# A nanobody against an Armatimonadota acylphosphatase

Target, acylphosphatase from an Armatimonadota bacterium: MSSIIYRATIVVIGRVQGVGFRYWTVAEVHALRLPVTGTVRNQADGSVEVVAESADRSAIEQLLARLATGPGLARVDAVHPIYESSVERRYTDFKVSF

Starting nanobody: QVQLVESGGGLVQAGGSLRLSCAASGRTSSIFLMGWFRQAPGKEREFVAAIIWSSGITYYADSVKGRFTISRDNAKNTVYLQMNSLKPEDTAVYYCAALAYTPSGGQPPILKFYWGQGTQVTVSS

Computed backbone of the complex, before any changes:
Amino acid sequence: MSSIIYRATIVVIGRVQGVGFRYWTVAEVHALRLPVTGTVRNQADGSVEVVAESADRSAIEQLLARLATGPGLARVDAVHPIYESSVERRYTDFKVSF
Amino acid sequence: QVQLVESGGGLVQAGGSLRLSCAASGRTSSIFLMGWFRQAPGKEREFVAAIIWSSGITYYADSVKGRFTISRDNAKNTVYLQMNSLKPEDTAVYYCAALAYTPSGGQPPILKFYWGQGTQVTVSS
């Protein structure tokens, strides 16, 4: 019996590039010990995209809450999560991508 | 959509305590997270504390951990910030914030911040 894997694709809008957001996100996933795999990257429109996968929906919600508050130099104006369930896991760790 | 009213700010001596309150009204069922930010003169607004509305899980800025406590009363749609061991460095305008889903009419909903007008906290030495 395989676990259900949830995926959230989360777009963070605001002053979020050039402020350490991507590496801070990776550090928060590790510091909170979230069972989340995925990636974080800058997008050409100035937003940050986070893809998060977990069997634990609460872990994705906790990450969403942290992304919304951001690191000290960021200003988050809006967050656009898109959820999928019953996906095949795509990621083995959580890291920055370019 | 969501309206926020803060109260409880004021002047207090260093080492003292204050309790801030923030009542939400409007589309309160759409609230994902509530919290507090602050802005000191000449500084950028900074995160203080947040609580995930459904689960009650809390987060704090490092500068306030162990001194401030965020809590909620879901029945009253109200969040509280208990501020203990206050320091002059805590002097700021404190803003209540709610992160809530907007109605989207068939599009994926987005989470947007809603802000109170702010309440002044002044900590004298």

The site comprised a helical surface, mainly target Glu61 to Thr69, and the neighbouring strand from Val76 to Tyr83. All structures and binding changes here came from a model's predictions, not from experiment.

Numbering is sequential along each chain. Replaced residues always belong to the nanobody, and the partners they touch to the target. Each trial was compared with the parent, the best design so far.

## The helix face and strand edge

Trial 1 changed phenylalanine 32 to alanine, isoleucine 52 to lysine and leucine 111 to threonine. Phe32 (CDR1) had rested on Glu61, Leu64 and Ala65, and Ile52 (CDR2) on Gln62 and Ala65. Leu111 (CDR3) had covered Leu64, Val79 and Pro81, its backbone hydrogen-bonded to Val79's. The result was a large predicted loss. No reliable pose emerged, plausibly because three hydrophobic contacts were disturbed together.

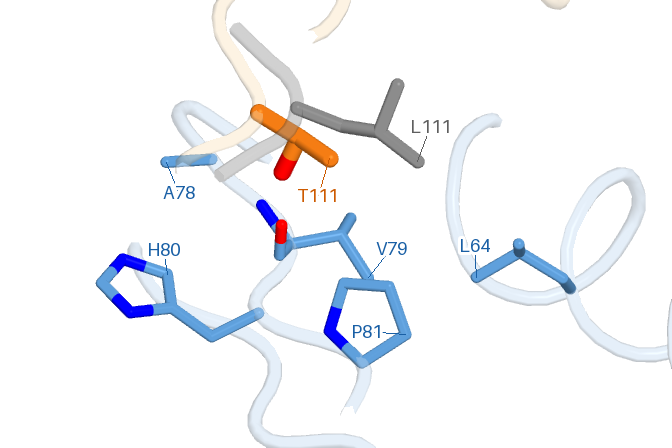
Leucine 111 to threonine, overlaid on the parent's pose near target Leu64, Val79 and Pro81, with the old side chain gray, the new orange and the target blue. Throughout, dashed lines are the polar contacts of just the one model drawn; the text follows the consensus of the predictions, so the two can differ.

Trial 2 took isoleucine 52 to glutamine and proline 108, which grazed Ile82, to valine. This was a much poorer predicted binder, with no dependable placement. An amide may have suited Ala65's methyl group badly, or the loop may have needed proline's rigidity.

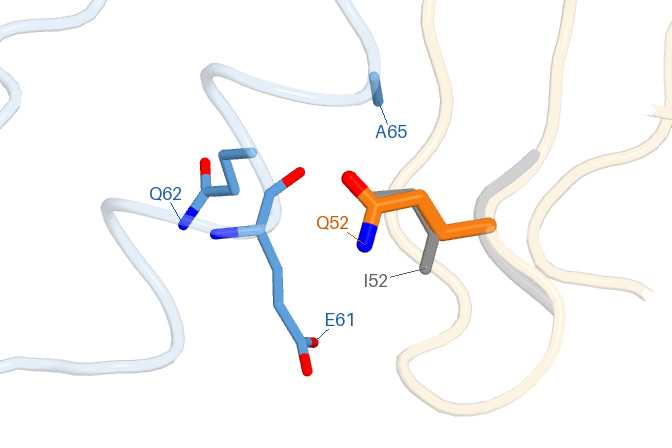
Isoleucine 52 to glutamine, overlaid on the parent's pose near target Glu61, Gln62 and Ala65.

Trial 3 altered both residues flanking target Ala65, phenylalanine 32 to leucine and isoleucine 52 to valine. A large predicted loss followed, and the pose was uncertain. Both replacements were greasy but smaller, suggesting that reach mattered too.

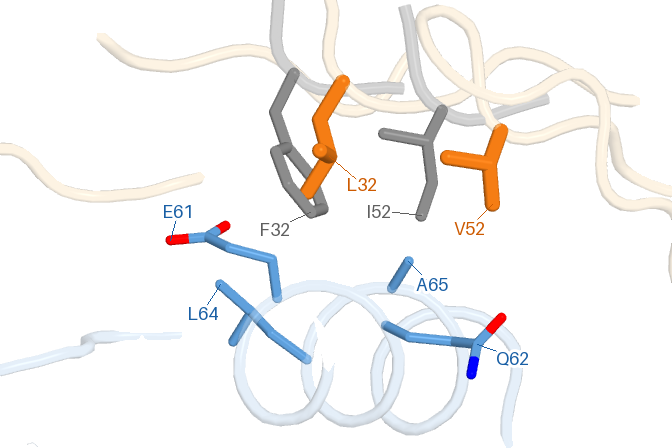
Phenylalanine 32 to leucine and isoleucine 52 to valine, beside target Glu61, Gln62, Leu64 and Ala65.

Trial 4 paired leucine 111 to isoleucine, at the strand edge, with lysine 112 to arginine, where the lysine brushed Asp77 and Ala78. The predicted loss was large, leaving no trustworthy complex. Isoleucine branches next to the backbone and perhaps fitted poorly there.

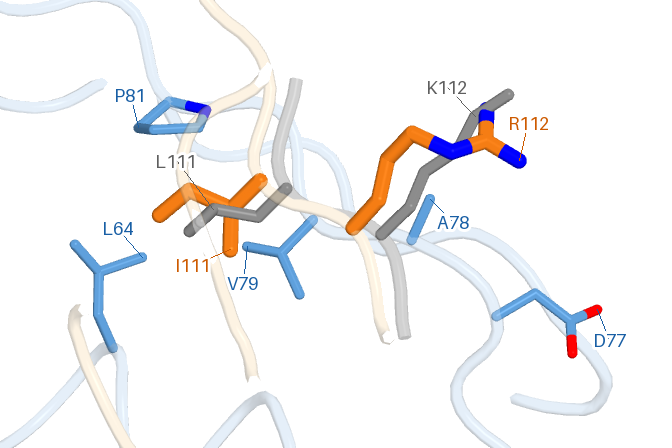
Leucine 111 to isoleucine and lysine 112 to arginine, near target Leu64, Asp77, Val79 and Pro81.

Trial 5 combined phenylalanine 32 to valine on the helix, tyrosine 101 to tryptophan and isoleucine 110 to serine. Tyr101 had skimmed Leu64, Pro81 and Tyr83, while Ile110 lay against His80. The variant was a far poorer predicted binder and could not be placed reliably. Shrinking two packing side chains was a possible cause.

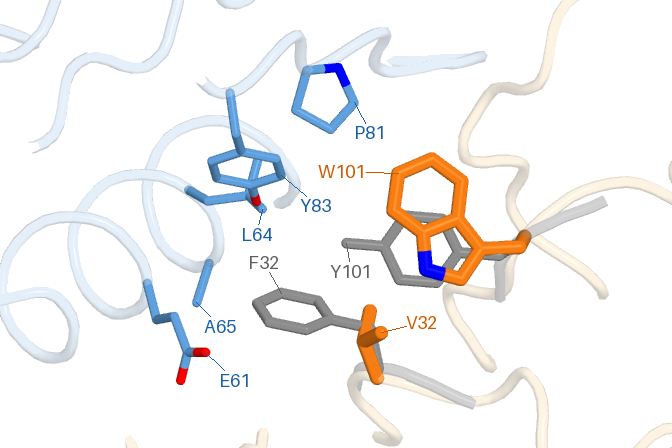
Tyrosine 101 to tryptophan and phenylalanine 32 to valine, overlaid on the parent's pose near target Leu64, Ala65, Pro81 and Tyr83.

## CDR2 and CDR3 across the site

Trial 6 changed tyrosine 59 to phenylalanine, leucine 99 to phenylalanine and leucine 111 to methionine at the strand edge. Tyr59 had spanned Leu32, Gln62, Ala65 and Arg66, whereas Leu99 just reached Ala68. This gave a predicted gain and became the parent. Phe59 kept the same partners without a hydroxyl, and Phe99 packed against Ala68 and Val79. Met111 retained Leu64, Pro81 and the backbone bond, and nanobody Tyr101 gained a hydrogen bond to Tyr83. Better filling between helix and strand may have helped, though no replacement was isolated.

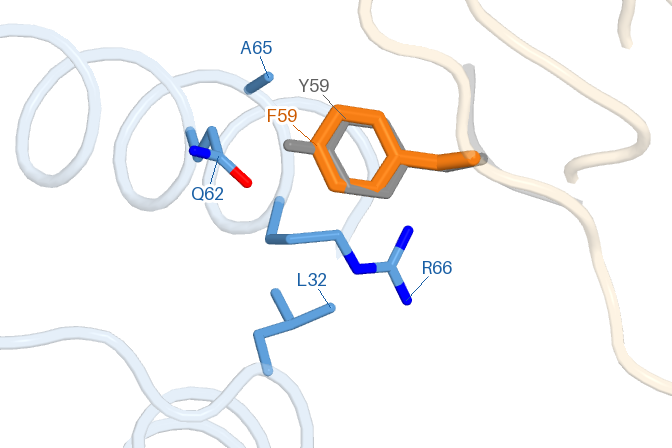
Tyrosine 59 to phenylalanine, among target Leu32, Gln62, Ala65 and Arg66.

Trial 7 took serine 54, lightly touching Glu61, to threonine, phenylalanine 59 to leucine on the helix, and methionine 111 to arginine over Leu64 and Pro81. It brought a large predicted loss and no credible pose. Removing a broad ring and putting charge on a nonpolar patch could each have contributed.

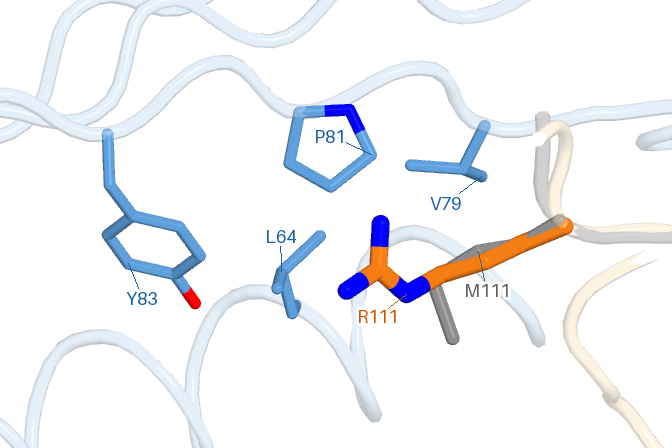
Methionine 111 to arginine, near target Leu64, Val79, Pro81 and Tyr83.

Trial 8 changed isoleucine 57 to phenylalanine and phenylalanine 113 to arginine; the old residues lay on Gln62 and Ala68, respectively. The variant was a better predicted binder and became the parent. Phe57 stayed on Gln62, while Arg113 formed a salt bridge with Asp77 and a hydrogen bond to Val76's backbone. Nanobody Tyr101 lost its bond to Tyr83. Arginine plausibly suited this acidic stretch, though Phe57 may have contributed.

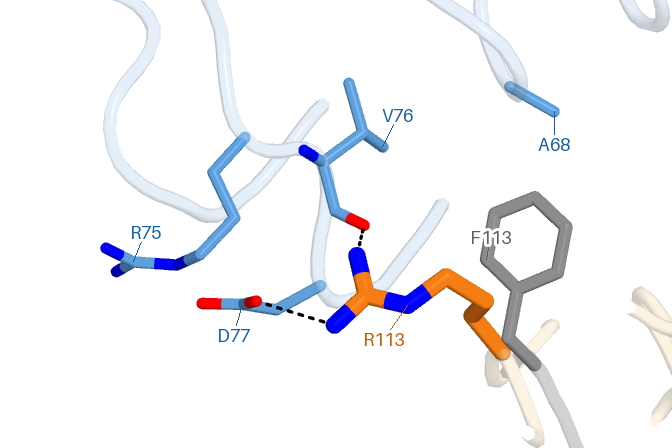
Phenylalanine 113 to arginine, beside target Ala68, Arg75, Val76 and Asp77.

Trial 9 tried phenylalanine 57 to threonine, against Gln62, and proline 109, which brushed His80 and Pro81, to histidine. Predicted binding was essentially unchanged, and the parent stayed. Thr57 still met Gln62 and His109 remained peripheral. A ring at 57 thus seemed dispensable, pointing toward Arg113 for the previous gain.

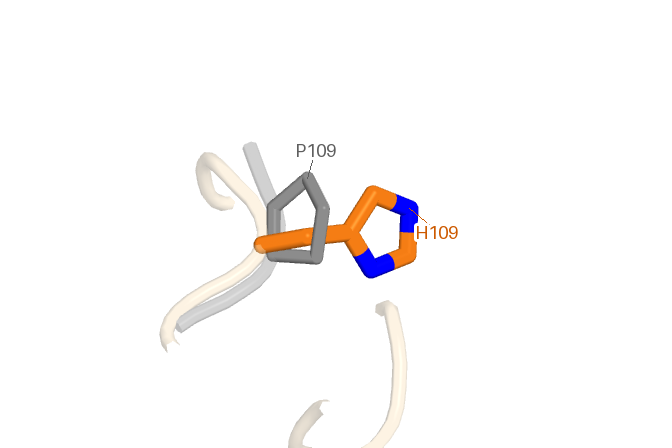
Proline 109 to histidine, with no target residue close enough to draw.

## CDR1 and the rim

Trial 10 changed leucine 33, which sat on Ala65, to serine, and serine 55, just touching Glu61, to arginine. The predicted loss was large. Arg55 reached Ser58, but Ser33 made no lasting contact, so uncovering Ala65 may have been costly.

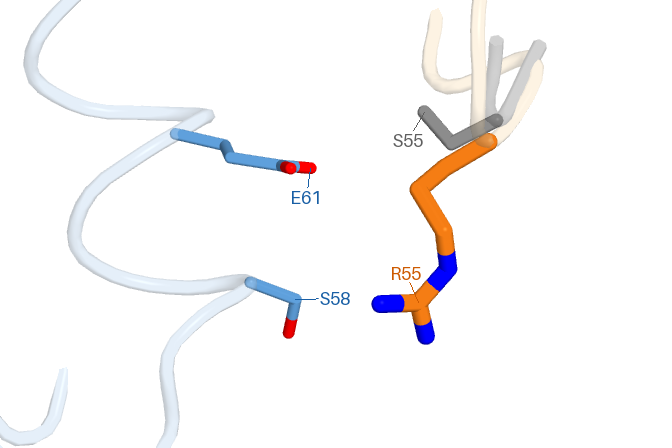
Serine 55 to arginine, near target Ser58 and Glu61.

Trial 11 combined glycine 106 to tyrosine, proline 109 to glycine and lysine 112 to arginine. Gly106 had no persistent partner, and the other two merely skimmed the strand. With no appreciable predicted change, the parent was kept. All three stayed marginal, although nanobody Pro108 now met Tyr83. Tolerance of Arg112 here cast suspicion on Ile111 in trial 4.

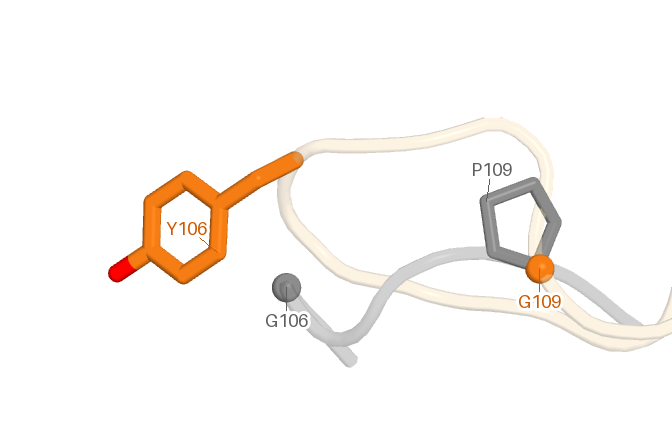
Proline 109 to glycine and glycine 106 to tyrosine, with no target residue close enough to draw.

Trial 12 repeated proline 109 to glycine and lysine 112 to arginine beside the strand, adding serine 29 to phenylalanine where the serine had no steady partner. A predicted gain made this the parent. Phe29 found no steady partner either, but nanobody Phe99 moved from Thr69 onto Val76 and Ala78, and nanobody Gln107 met Ile82. Since trial 11 shared two replacements, an indirect effect of Phe29 was plausible, though the contacts did not explain it.

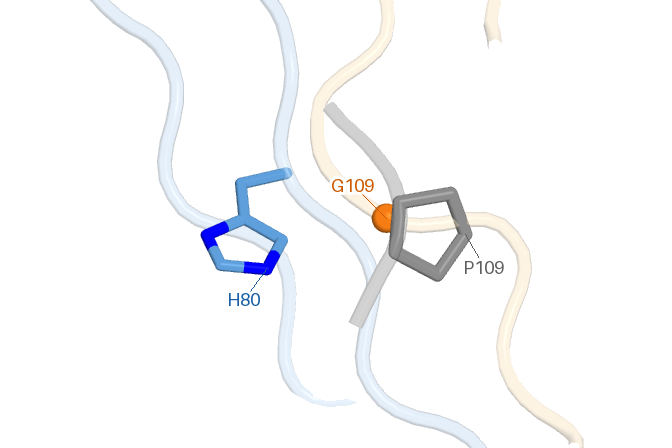
Proline 109 to glycine, near target His80.

Trial 13 took leucine 33, on Ala65, to isoleucine, and glycine 109, at the strand's fringe, to serine. This was a much poorer predicted binder. Both kept their contacts, leaving the cause unclear. Position 109 had tolerated proline, histidine and glycine, so branching at 33 was the likelier culprit.

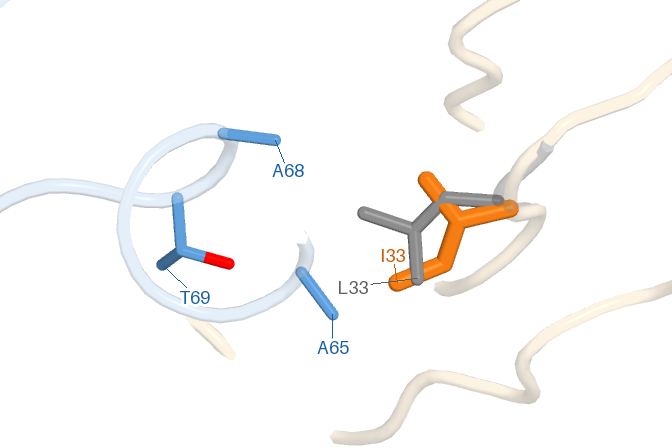
Leucine 33 to isoleucine, beside target Ala65, Ala68 and Thr69.

## Between helix and strand

Trial 14 changed phenylalanine 32 to serine, phenylalanine 99 to tryptophan and methionine 111 to threonine. Phe32 had covered Leu64 and Ala65; Phe99, Ala68, Val76 and Ala78; and Met111, Leu64, Val79 and Pro81. A large predicted loss resulted. Ser32 lost contact, Trp99 shifted to Ala68 and Thr69, and Thr111 only hydrogen-bonded to Val79. New polar bonds apparently could not offset the lost packing.

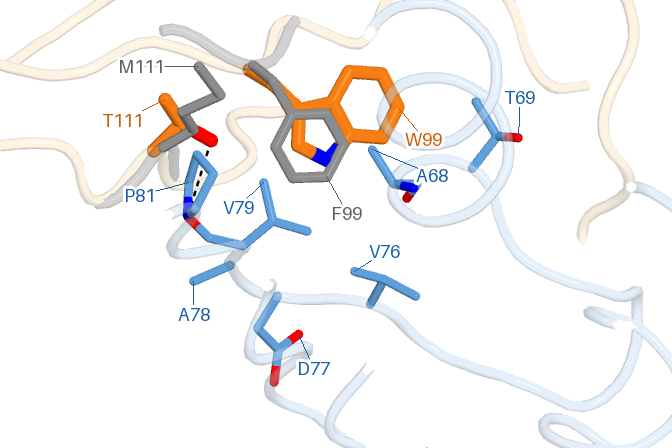
Phenylalanine 99 to tryptophan and methionine 111 to threonine, near target Ala68, Thr69, Val76 and Val79.

Trial 15 paired methionine 111 to valine, on that same patch, with arginine 112 to phenylalanine, where the arginine grazed Asp77 and Ala78. It gave a predicted loss. Phe112 packed on Ala78, and Val111 held Val79 and the backbone bond but missed Leu64 and Pro81. Valine was probably too short.

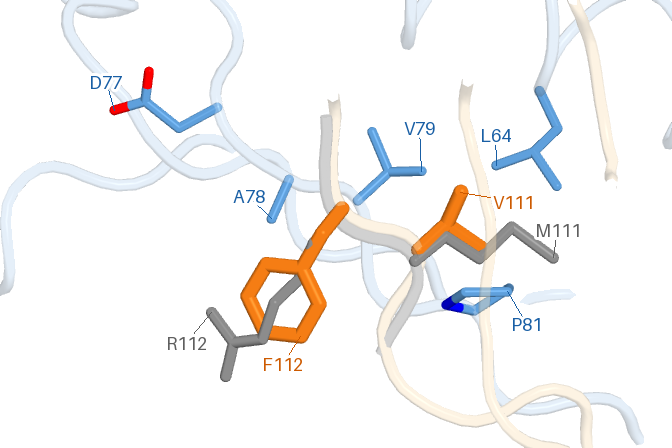
Methionine 111 to valine and arginine 112 to phenylalanine, near target Leu64, Ala78, Val79 and Pro81.

Trial 16 changed leucine 33 to arginine and phenylalanine 59 to tryptophan, both over Ala65, and phenylalanine 99 to leucine over Ala68, Val76 and Ala78. The variant was a far poorer predicted binder, without a convincing pose. Leu99 had served in the starting design, so charge or crowding at the helix seemed likelier causes.

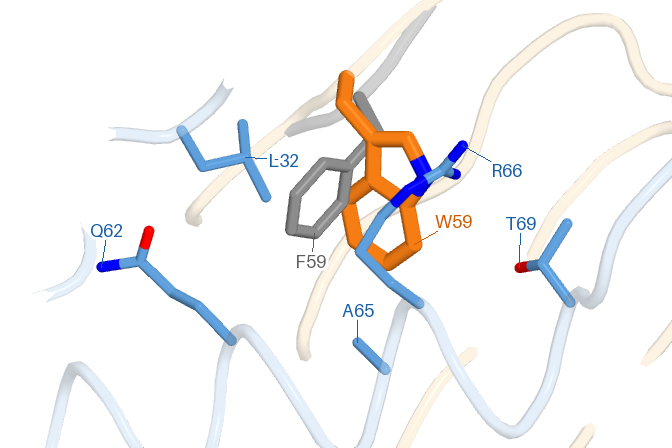
Phenylalanine 59 to tryptophan, overlaid on the parent's pose near target Leu32, Gln62, Ala65 and Arg66.

## What the target wants

The best design came from trial 12 and also carried the replacements of trials 6 and 8. It was a far better predicted binder than the start, with a confidently modelled interface.

Final nanobody: QVQLVESGGGLVQAGGSLRLSCAASGRTFSIFLMGWFRQAPGKEREFVAAIIWSSGFTFYADSVKGRFTISRDNAKNTVYLQMNSLKPEDTAVYYCAAFAYTPSGGQPGIMRRYWGQGTQVTVSS

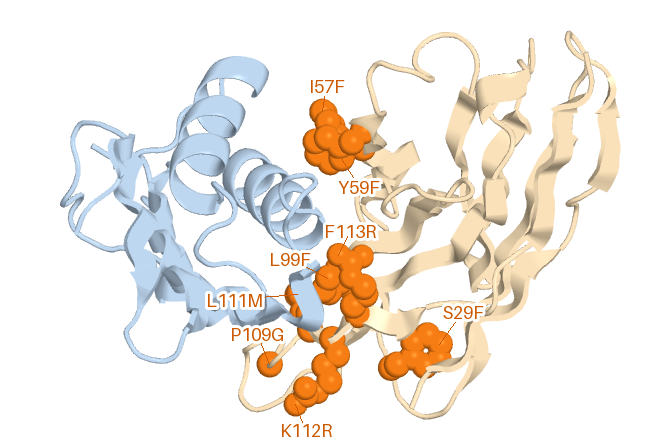
The final complex, target pale blue and nanobody pale orange, with side chains that differ from the start as orange spheres.

The predictions favored close hydrophobic cover around target Ala65 from nanobody Phe32, Leu33, Ile52 and a six-membered ring at 59, with framework Phe37 and Phe47 against target Thr69. Between helix and strand, they favored phenylalanine at 99 and methionine or leucine at 111, reaching target Leu64 and Pro81 while pairing backbones with Val79. Arginine at 113 suited target Asp77 and nearby backbone groups, and nanobody Gln107, Pro108 and Ile110 lined the strand. Positions 57, 106 and 109 appeared more forgiving.

Although replacements always came in groups, the predictions argued against smaller residues at 32, anything but leucine at 33 or isoleucine at 52, leucine or tryptophan at 59, and β-branched or charged residues at 111.